Scientist: How does the starting design, a 66-residue minibinder, sit on this acyltransferase from the Rhizobium/Agrobacterium group?

Target: MRALFRRLTSPKGLTLGRKTTAILDGKITGPGHLWFGIQWGTALPLQSNILIRKASEVSVKGDFQIYSGSIFGVGEGARIKLGSGYINNEARISIAGELTIGDDVVIGPQLYMLDQNHHRITGSKPRPKKIVIGNHVWIAARVTILPGVTIGDGCVIGAGSVVTKDIPPGTLWAGNPARYIRDVEWD

Starting binder: MKIRAVIHLKDGSHITYIFDPDEDIDIMDEADDLSYELAEEGKLEYVNYYDDDGDLVMRLAAIFFN

Predicted starting complex, target first:
């Protein structure tokens, strides 16, 4: 099973972990490499699902890892740009429009990220709203990112936060909803 | 463990290969070679891969065979 996945997907810049189901109808491009469904050390794999719908594109610039137990759904015609870094176990990511993640990101387990709502406030049509995560961003465990959020470079987001607004560069935010705490640098 | 590879053509037909990816290297290579040939000819729609339990474990669109 794993040898077959490696033969067919690795030349296209994608390595799938054990216990991964993959529906790959869209493109994976760029000079980098996406590892999906991988795990730390000898831990038992969790079921991971990657779905890249037709006419969509995932462009990978550097080495980007998404760990075991995650669901990564890319809707028809969606555009994703990944820099470098990792998203830990059990992420839930569903993108119908656009997502950009920069370089050197560290994202904890159980990220929840959707770029649209399925139901509507009266009088408007649902549309995906682009999500942007900048460079050198640290997102702790169990963070939720709402549609349309931009997280600036160098930010830190505290565990359990719900990010509802754009986050200015170099700042620490936490809470539900997330609020400014202080300016920050991290390594 | 056996994999059932189902090669779906744009005309609605399909071609099936069954192999153990660790033991039946020649059969696996033949399935891959045919998939690449059909994709180059513009005849391949996608390939589905099923495990021993009949569960779909991978689908690759023709663009993965270029």
């Amino acid at each position: 099973m794993r040898a077959l996945f490696r033969r067919l997907t690795s030349p296209k810049g994608l390595t799938l972990g054990r216990k991964t189901t993959a529906i790959l109808d869209g493109k994976i491009t760029g000079p980098g490499h996406l590892w999906f469904g991988i795990q730390w050390g000898t831990a038992l794999p969790l079921q991971s699902n990657i779905l890249i719908r037709k006419a969509s594109e995932v462009s990978v610039k550097g080495d980007f890892q998404i760990y075991s137990g995650s669901i990564f759904g890319v809707g028809e015609g969606a555009r994703i740009k990944l820099g470098s870094g990792y998203i830990n176990n059990e992420a839930r990511i569903s993108i119908a429009g656009e997502l950009t993640i920069g370089d050197d990101v560290v994202i904890g387990p159980q990220l929840y990220m959707l770029d649209q709502n399925h139901h509507r406030i009266t009088g408007s049509k649902p549309r995906p709203k682009k999500i942007v995560i900048g460079n050198h961003v640290w997102i702790a465990a169990r963070v939720t990112i709402l549609p349309g959020v931009t997280i600036g470079d160098g930010c830190v987001i505290g565990a359990g936060s719900v990010v509802t607004k754009d986050i200015p560069p170099g700042t620490l935010w936490a809470g539900n909803p997330a609020r400014y705490i202080r300016d920050v640098e991290w390594d | 463990m056996k994999i059932r590879a189902v090669i779906h053509l744009k005309d609605g037909s399909h071609i099936t290969y069954i192999f153990d990816p660790d033991e039946d290297i020649d059969i696996m290579d033949e399935a891959d070679d045919l998939s690449y040939e059909l994709a180059e000819e513009g005849k391949l729609e996608y390939v589905n891969y099923y495990d021993d339990d009949g569960d779909l474990v991978m689908r690759l669109a023709a663009i993965f065979f270029n």

Colleague: Its fourth strand pairs with the target's backbone at Ala22 and Leu24. Nonpolar binder side chains cover the target's helical Leu4, Phe5 and Leu8, while the binder's Asp29 and Asp32 form salt bridges with target Arg7. The binder's tail reaches target Lys12. Every structure and outcome here is computed, with no measured affinity behind it.

Scientist: Does swapping the binder's tyrosine 49 to arginine improve recognition of the target?

Colleague: No, predicted recognition worsens sharply. Tyr49, on the third strand, lies against target Leu4 and Leu8, and with arginine no reliable complex emerges. A charge is probably a poor substitute for an aromatic ring beside those leucines.

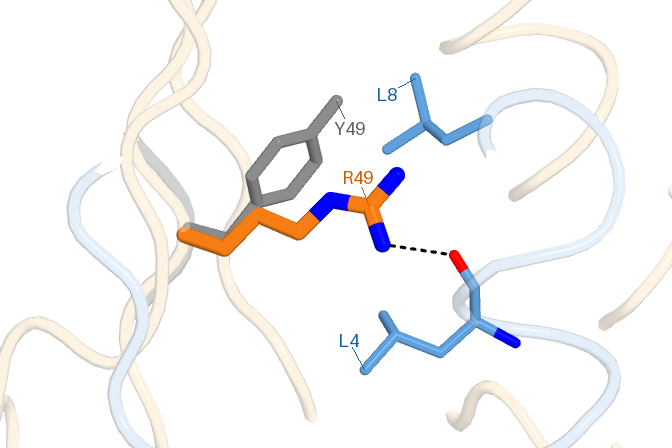
Tyrosine 49 to arginine near target Leu4 and Leu8, with the old side chain gray, the new one orange and the target blue. The close-ups each come from a single predicted structure, whose polar contacts are dashed; a bond that most other predictions lack is treated as absent in the text.

Scientist: Do aspartate 22 to tyrosine, aspartate 32 to glutamate, arginine 59 to glutamate and phenylalanine 64 to glutamate together cost us binding?

Colleague: Yes, much predicted binding is lost, and the placement becomes uncertain. Binder Arg59 rested on target Ile23, and Phe64 on Lys12 and Leu24. Acids may suit those nonpolar contacts badly, but no single swap can be blamed.

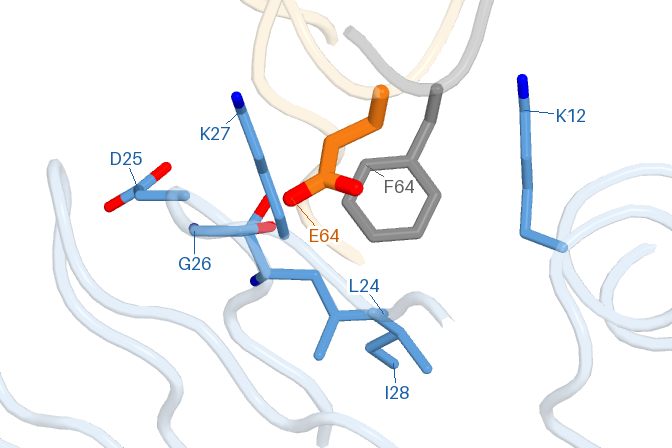
Phenylalanine 64 to glutamate, overlaid on the earlier pose, near target Lys12 and Leu24.

Scientist: True or false: leucine 56 to methionine, arginine 59 to glutamate and phenylalanine 65 to alanine would cost the binder some binding.

Colleague: True, the predicted loss is large, with no dependable docking. Binder Leu56 and Arg59 both touched target Ile23, while Phe65 only grazed Leu8. Glu59 might be repelled by nearby target Asp25, though it isn't tested alone.

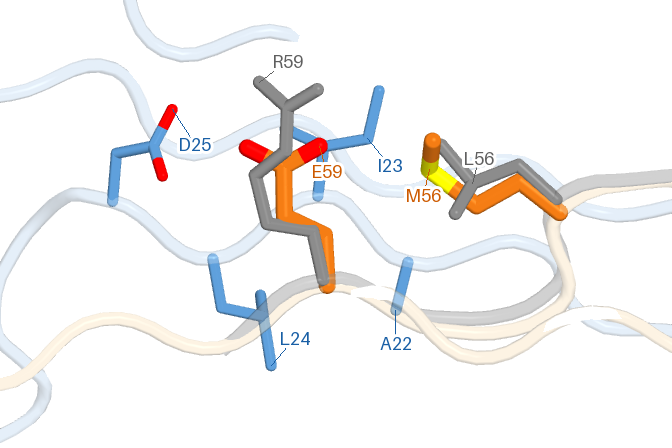
Arginine 59 to glutamate and leucine 56 to methionine, overlaid on the earlier pose, beside target Ala22 through Asp25.

Scientist: What do glutamate 23 to lysine, leucine 56 to phenylalanine, isoleucine 63 to valine and asparagine 66 to serine do to affinity?

Colleague: They raise predicted affinity, and this candidate becomes the incumbent. In the binder's loops, Phe56 reaches target Thr21 as well as Ile23, Val63 keeps Lys27 but leaves Gly26, and Ser66 preserves a backbone hydrogen bond to Lys12. Position 23 makes no lasting contact either way. Binder Arg59 also gains a salt bridge to target Asp25, and Phe64 a backbone hydrogen bond to Lys12. Those additions may help, but the swaps share the credit.

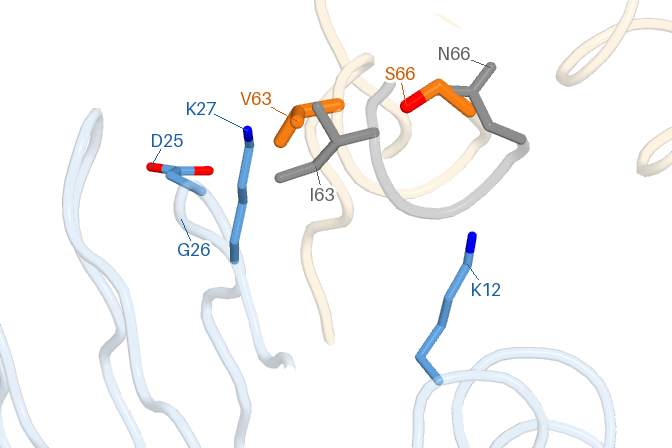
Isoleucine 63 to valine and asparagine 66 to serine near target Lys12, Gly26 and Lys27.

Scientist: Would valine 6 to isoleucine likely compromise the binder's hold?

Colleague: Unlikely; the predicted hold stays about the same. Neither side chain, on the first strand, engages the target consistently. The incumbent keeps valine.

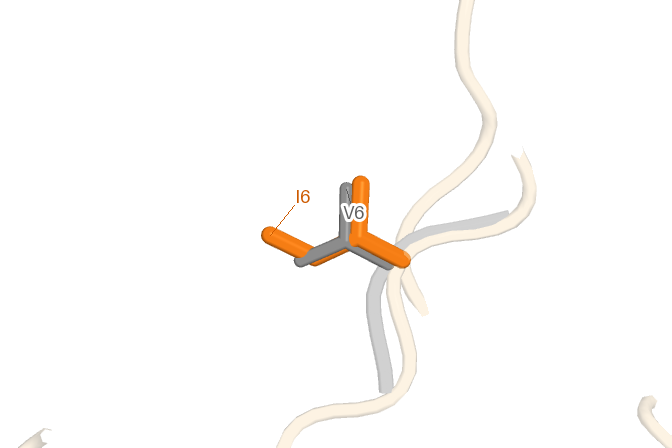
Valine 6 to isoleucine, with no target residue near enough to draw.

Scientist: Is the candidate with aspartate 32 to glutamate, arginine 59 to valine and alanine 61 to lysine going to bind worse?

Colleague: Yes, far worse in the prediction, which settles on no trustworthy arrangement. Binder Asp32 paired with target Arg7, while Arg59 and Ala61 supplied backbone bonds along the strand. Valine cannot replace the salt bridge from Arg59 to target Asp25, but the other swaps could matter as much.

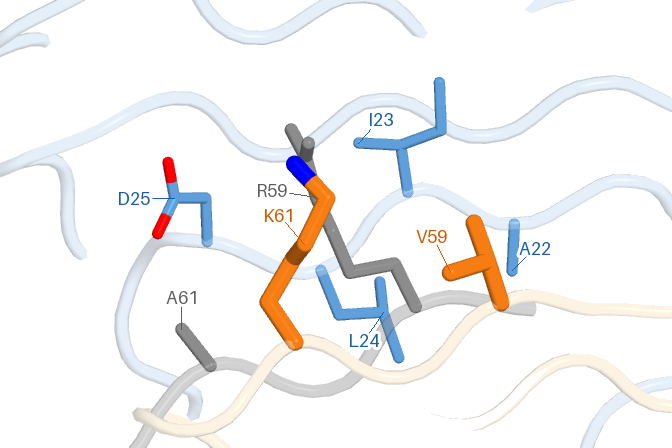
Arginine 59 to valine and alanine 61 to lysine beside target Ala22 through Asp25.

Scientist: Does leucine 60 to proline confer improved recognition?

Colleague: No, modelled recognition falls steeply, and the binder has no clear seat. Leu60 touched target Leu8 and Leu24 from within the pairing strand. Proline lacks a backbone NH and fits sheets poorly, so it probably distorts the strand besides removing that packing.

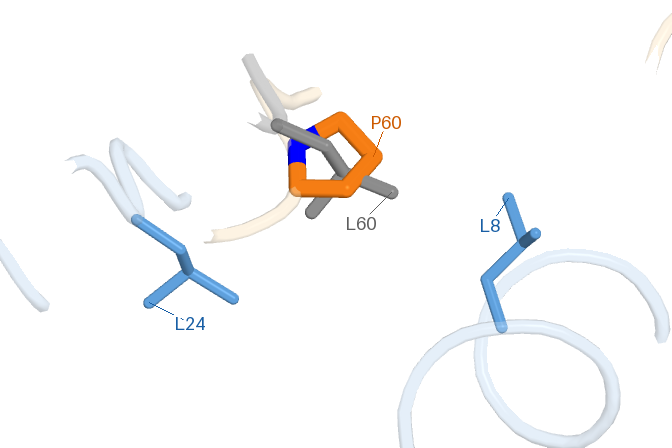
Leucine 60 to proline, overlaid on the earlier pose, near target Leu8 and Leu24.

Scientist: Do aspartate 32 to glutamate, alanine 61 to lysine and phenylalanine 64 to aspartate cost us anything?

Colleague: Yes, a great deal of predicted binding, and no convincing complex remains. Binder Phe64 lay against target Thr9, Lys12 and Leu24, a surface that a short acid would presumably cover poorly. The swaps facing target Arg7 and Asp25 may contribute too.

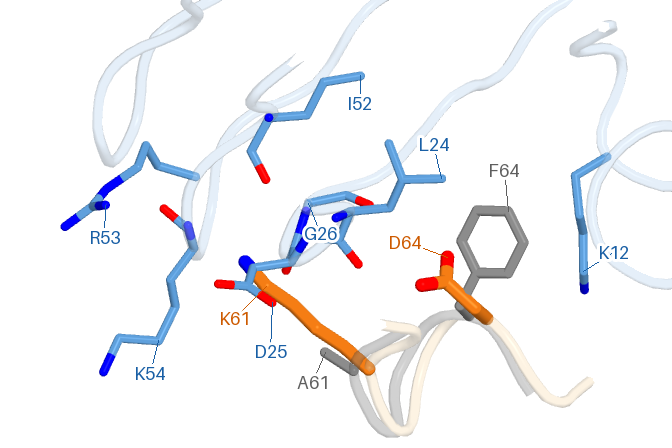
Phenylalanine 64 to aspartate and alanine 61 to lysine, overlaid on the earlier pose, near target Lys12, Leu24 and Asp25.

Scientist: True or false: methionine 1 to leucine, aspartate 29 to glutamine and tyrosine 49 to proline would cost some binding.

Colleague: True; predicted binding drops heavily, leaving the geometry unresolved. Binder Met1 touched the target's own Met1. Gln29 lacks the charge that paired with target Arg7, and Pro49 removes the ring from Leu4 and Leu8 while possibly bending its strand. Their effects can't be separated.

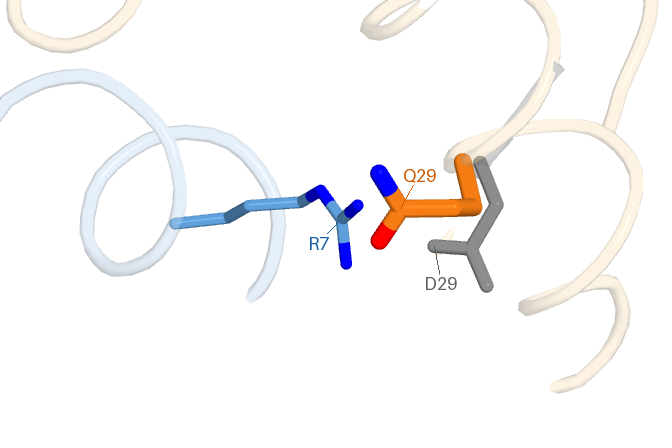
Aspartate 29 to glutamine, overlaid on the earlier pose, near target Arg7.

Scientist: What happens to affinity with aspartate 51 to asparagine, methionine 58 to tyrosine and phenylalanine 64 to lysine?

Colleague: Predicted affinity is greatly reduced, with no credible binding mode. Binder Asp51 only brushed target Met1, but Met58 nestled against Leu4, Phe5 and Ala22. A rigid tyrosine might crowd that space, and Lys64 would put a positive charge beside target Lys12. Either could hurt.

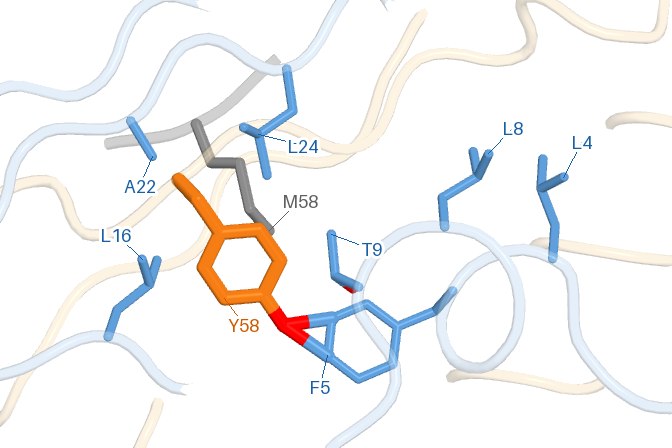
Methionine 58 to tyrosine among target residues including Leu4, Phe5, Leu8 and Ala22.

Scientist: Would aspartate 22 to glutamate, aspartate 32 to asparagine and phenylalanine 56 to leucine compromise the hold?

Colleague: Unlikely; the predicted hold tightens, making this the incumbent. On the binder's helix, Asn32 gives up the salt bridge to target Arg7 and settles against Leu8. Leu56 keeps target Ile23 but releases Thr21, and Glu22 still just skims Ala3. Binder Pro21, Met28 and Met58 gain contact with target Ala3, Leu4 and Leu8 respectively, though Val57 leaves Phe5. Closer packing on the target helix may outweigh the lost charge pair.

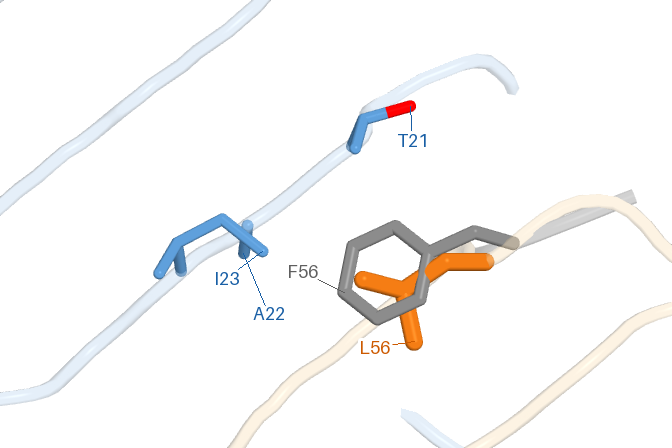
Phenylalanine 56 to leucine beside target Thr21, Ala22 and Ile23.

Scientist: On this incumbent, is valine 6 to isoleucine going to bind worse?

Colleague: No, it is predicted to bind better, and it is carried forward. Position 6 still has no persistent target contact, and binder Leu60 and Phe64 actually lose touch with target Leu8. The contacts don't explain the gain. Since this swap was neutral earlier, its effect may depend on the surrounding sequence.

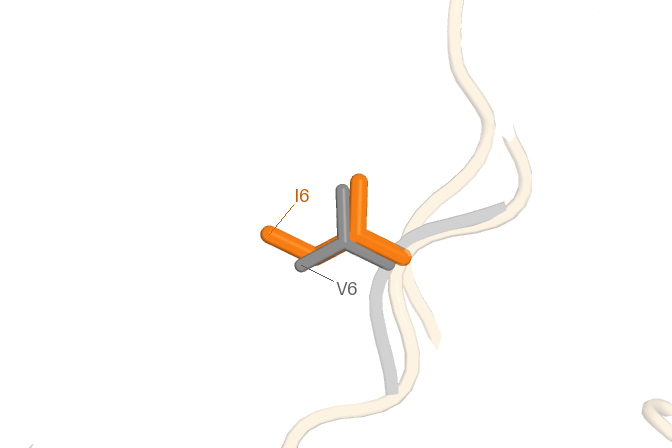
Valine 6 to isoleucine, with no target residue within drawing range.

Scientist: Do proline 21 to alanine, glutamate 22 to aspartate, leucine 56 to arginine and phenylalanine 64 to tyrosine improve recognition?

Colleague: No, predicted recognition is much worse. Binder Ala21 only grazes target Ala3 and Leu4, where proline sat firmly. Asp22 bonds to the backbone of target Met1, and Arg56 keeps Ile23. Tyr64 shifts from target Thr9 and Lys12 to Leu24 and Gly26, hydrogen bonding to the latter, while binder Tyr36 also loses Lys12. The new bonds apparently don't repay the lost contacts.

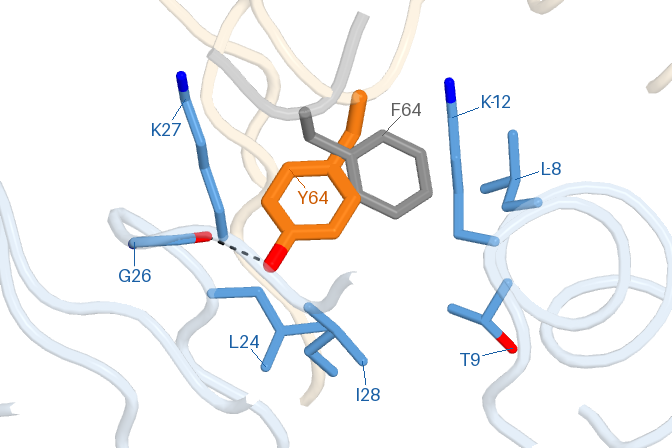
Phenylalanine 64 to tyrosine near target Thr9, Lys12, Leu24 and Gly26.

Scientist: Do glutamate 22 to aspartate, asparagine 32 to aspartate, phenylalanine 64 to asparagine and serine 66 to asparagine cost us binding?

Colleague: Yes, the computed loss is large. Binder Asp22 gains a salt bridge to target Arg2, and Asn64 keeps Lys12 and bonds to the backbone of Leu24 and Gly26, but leaves Thr9. Asp32 abandons target Leu8 and hardly reaches Arg7, and position 66 loses its bond to Lys12. Binder Ile3 and Pro21 also come off target Leu4, suggesting a looser fit on the helix.

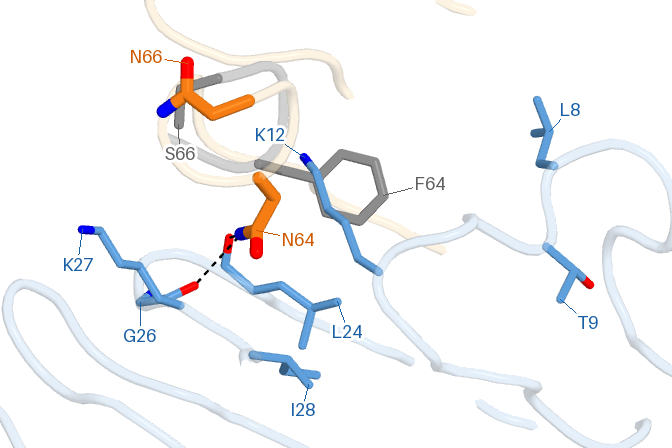
Phenylalanine 64 to asparagine and serine 66 to asparagine near target Lys12, Leu24 and Gly26.

Scientist: True or false: alanine 61 to lysine alone would cost some binding.

Colleague: True, and by a wide predicted margin. Binder Lys61 forms a salt bridge with target Asp25, but the backbone bond from this position to Leu24 disappears. Binder Pro21, Tyr36 and Leu56 lose their contacts with target Ala3, Lys12 and Ile23 respectively, although Leu60 and Phe64 regain Leu8. The long side chain may disturb the strand pairing, which could also have hurt the earlier candidates carrying it.

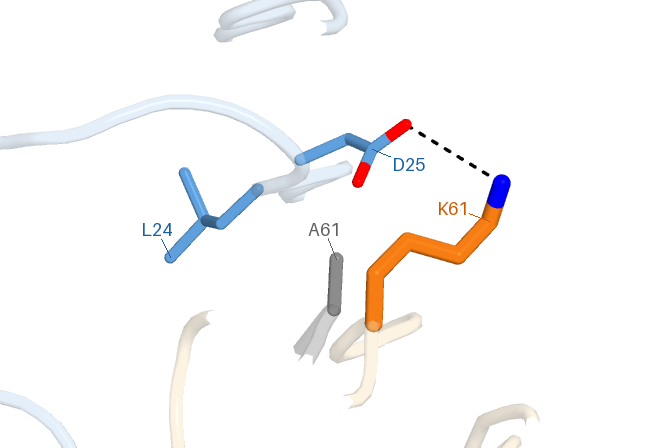
Alanine 61 to lysine beside target Leu24 and Asp25.

Scientist: Which design comes out best overall?

Colleague: The incumbent with Ile6, Glu22, Lys23, Asn32, Val63 and Ser66. It is predicted to bind far better than the start, with a confidently modelled interface.

Final binder: MKIRAIIHLKDGSHITYIFDPEKDIDIMDEANDLSYELAEEGKLEYVNYYDDDGDLVMRLAAVFFS

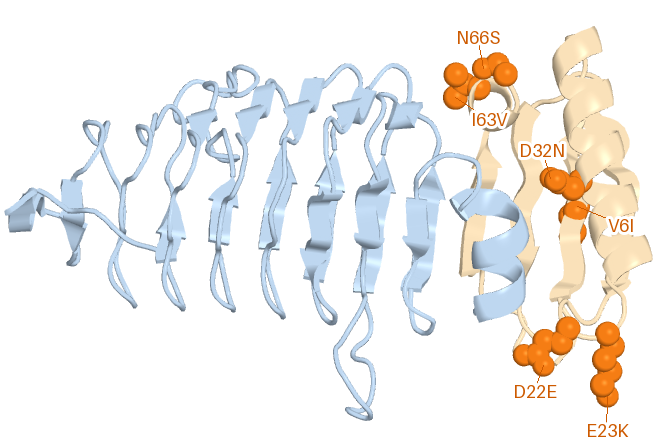
The final complex, with the target pale blue, the binder pale orange and side chains that differ from the start as orange spheres.

Scientist: So what does this target want from a binder?

Colleague: The predictions favor an intact strand at binder positions 57 to 61, paired with target Ala22 and Leu24, with nonpolar Leu60 and small Ala61. They favor hydrophobic cover for the target helix from binder Ile3, Phe19, Pro21, Met28, Tyr49 and Met58. Less certainly, because the swaps came in groups, they favor acidic Asp29 facing target Arg7, neutral Asn32 by Leu8, the long Arg59 over Ile23, and aromatic Phe64 against Thr9 and Lys12.

The clearest things to avoid are arginine at binder position 49, proline at 60 and lysine at 61, and every candidate replacing Phe64 also fares badly. In these predictions, an extra salt bridge or hydrogen bond doesn't compensate for lost packing or strand pairing.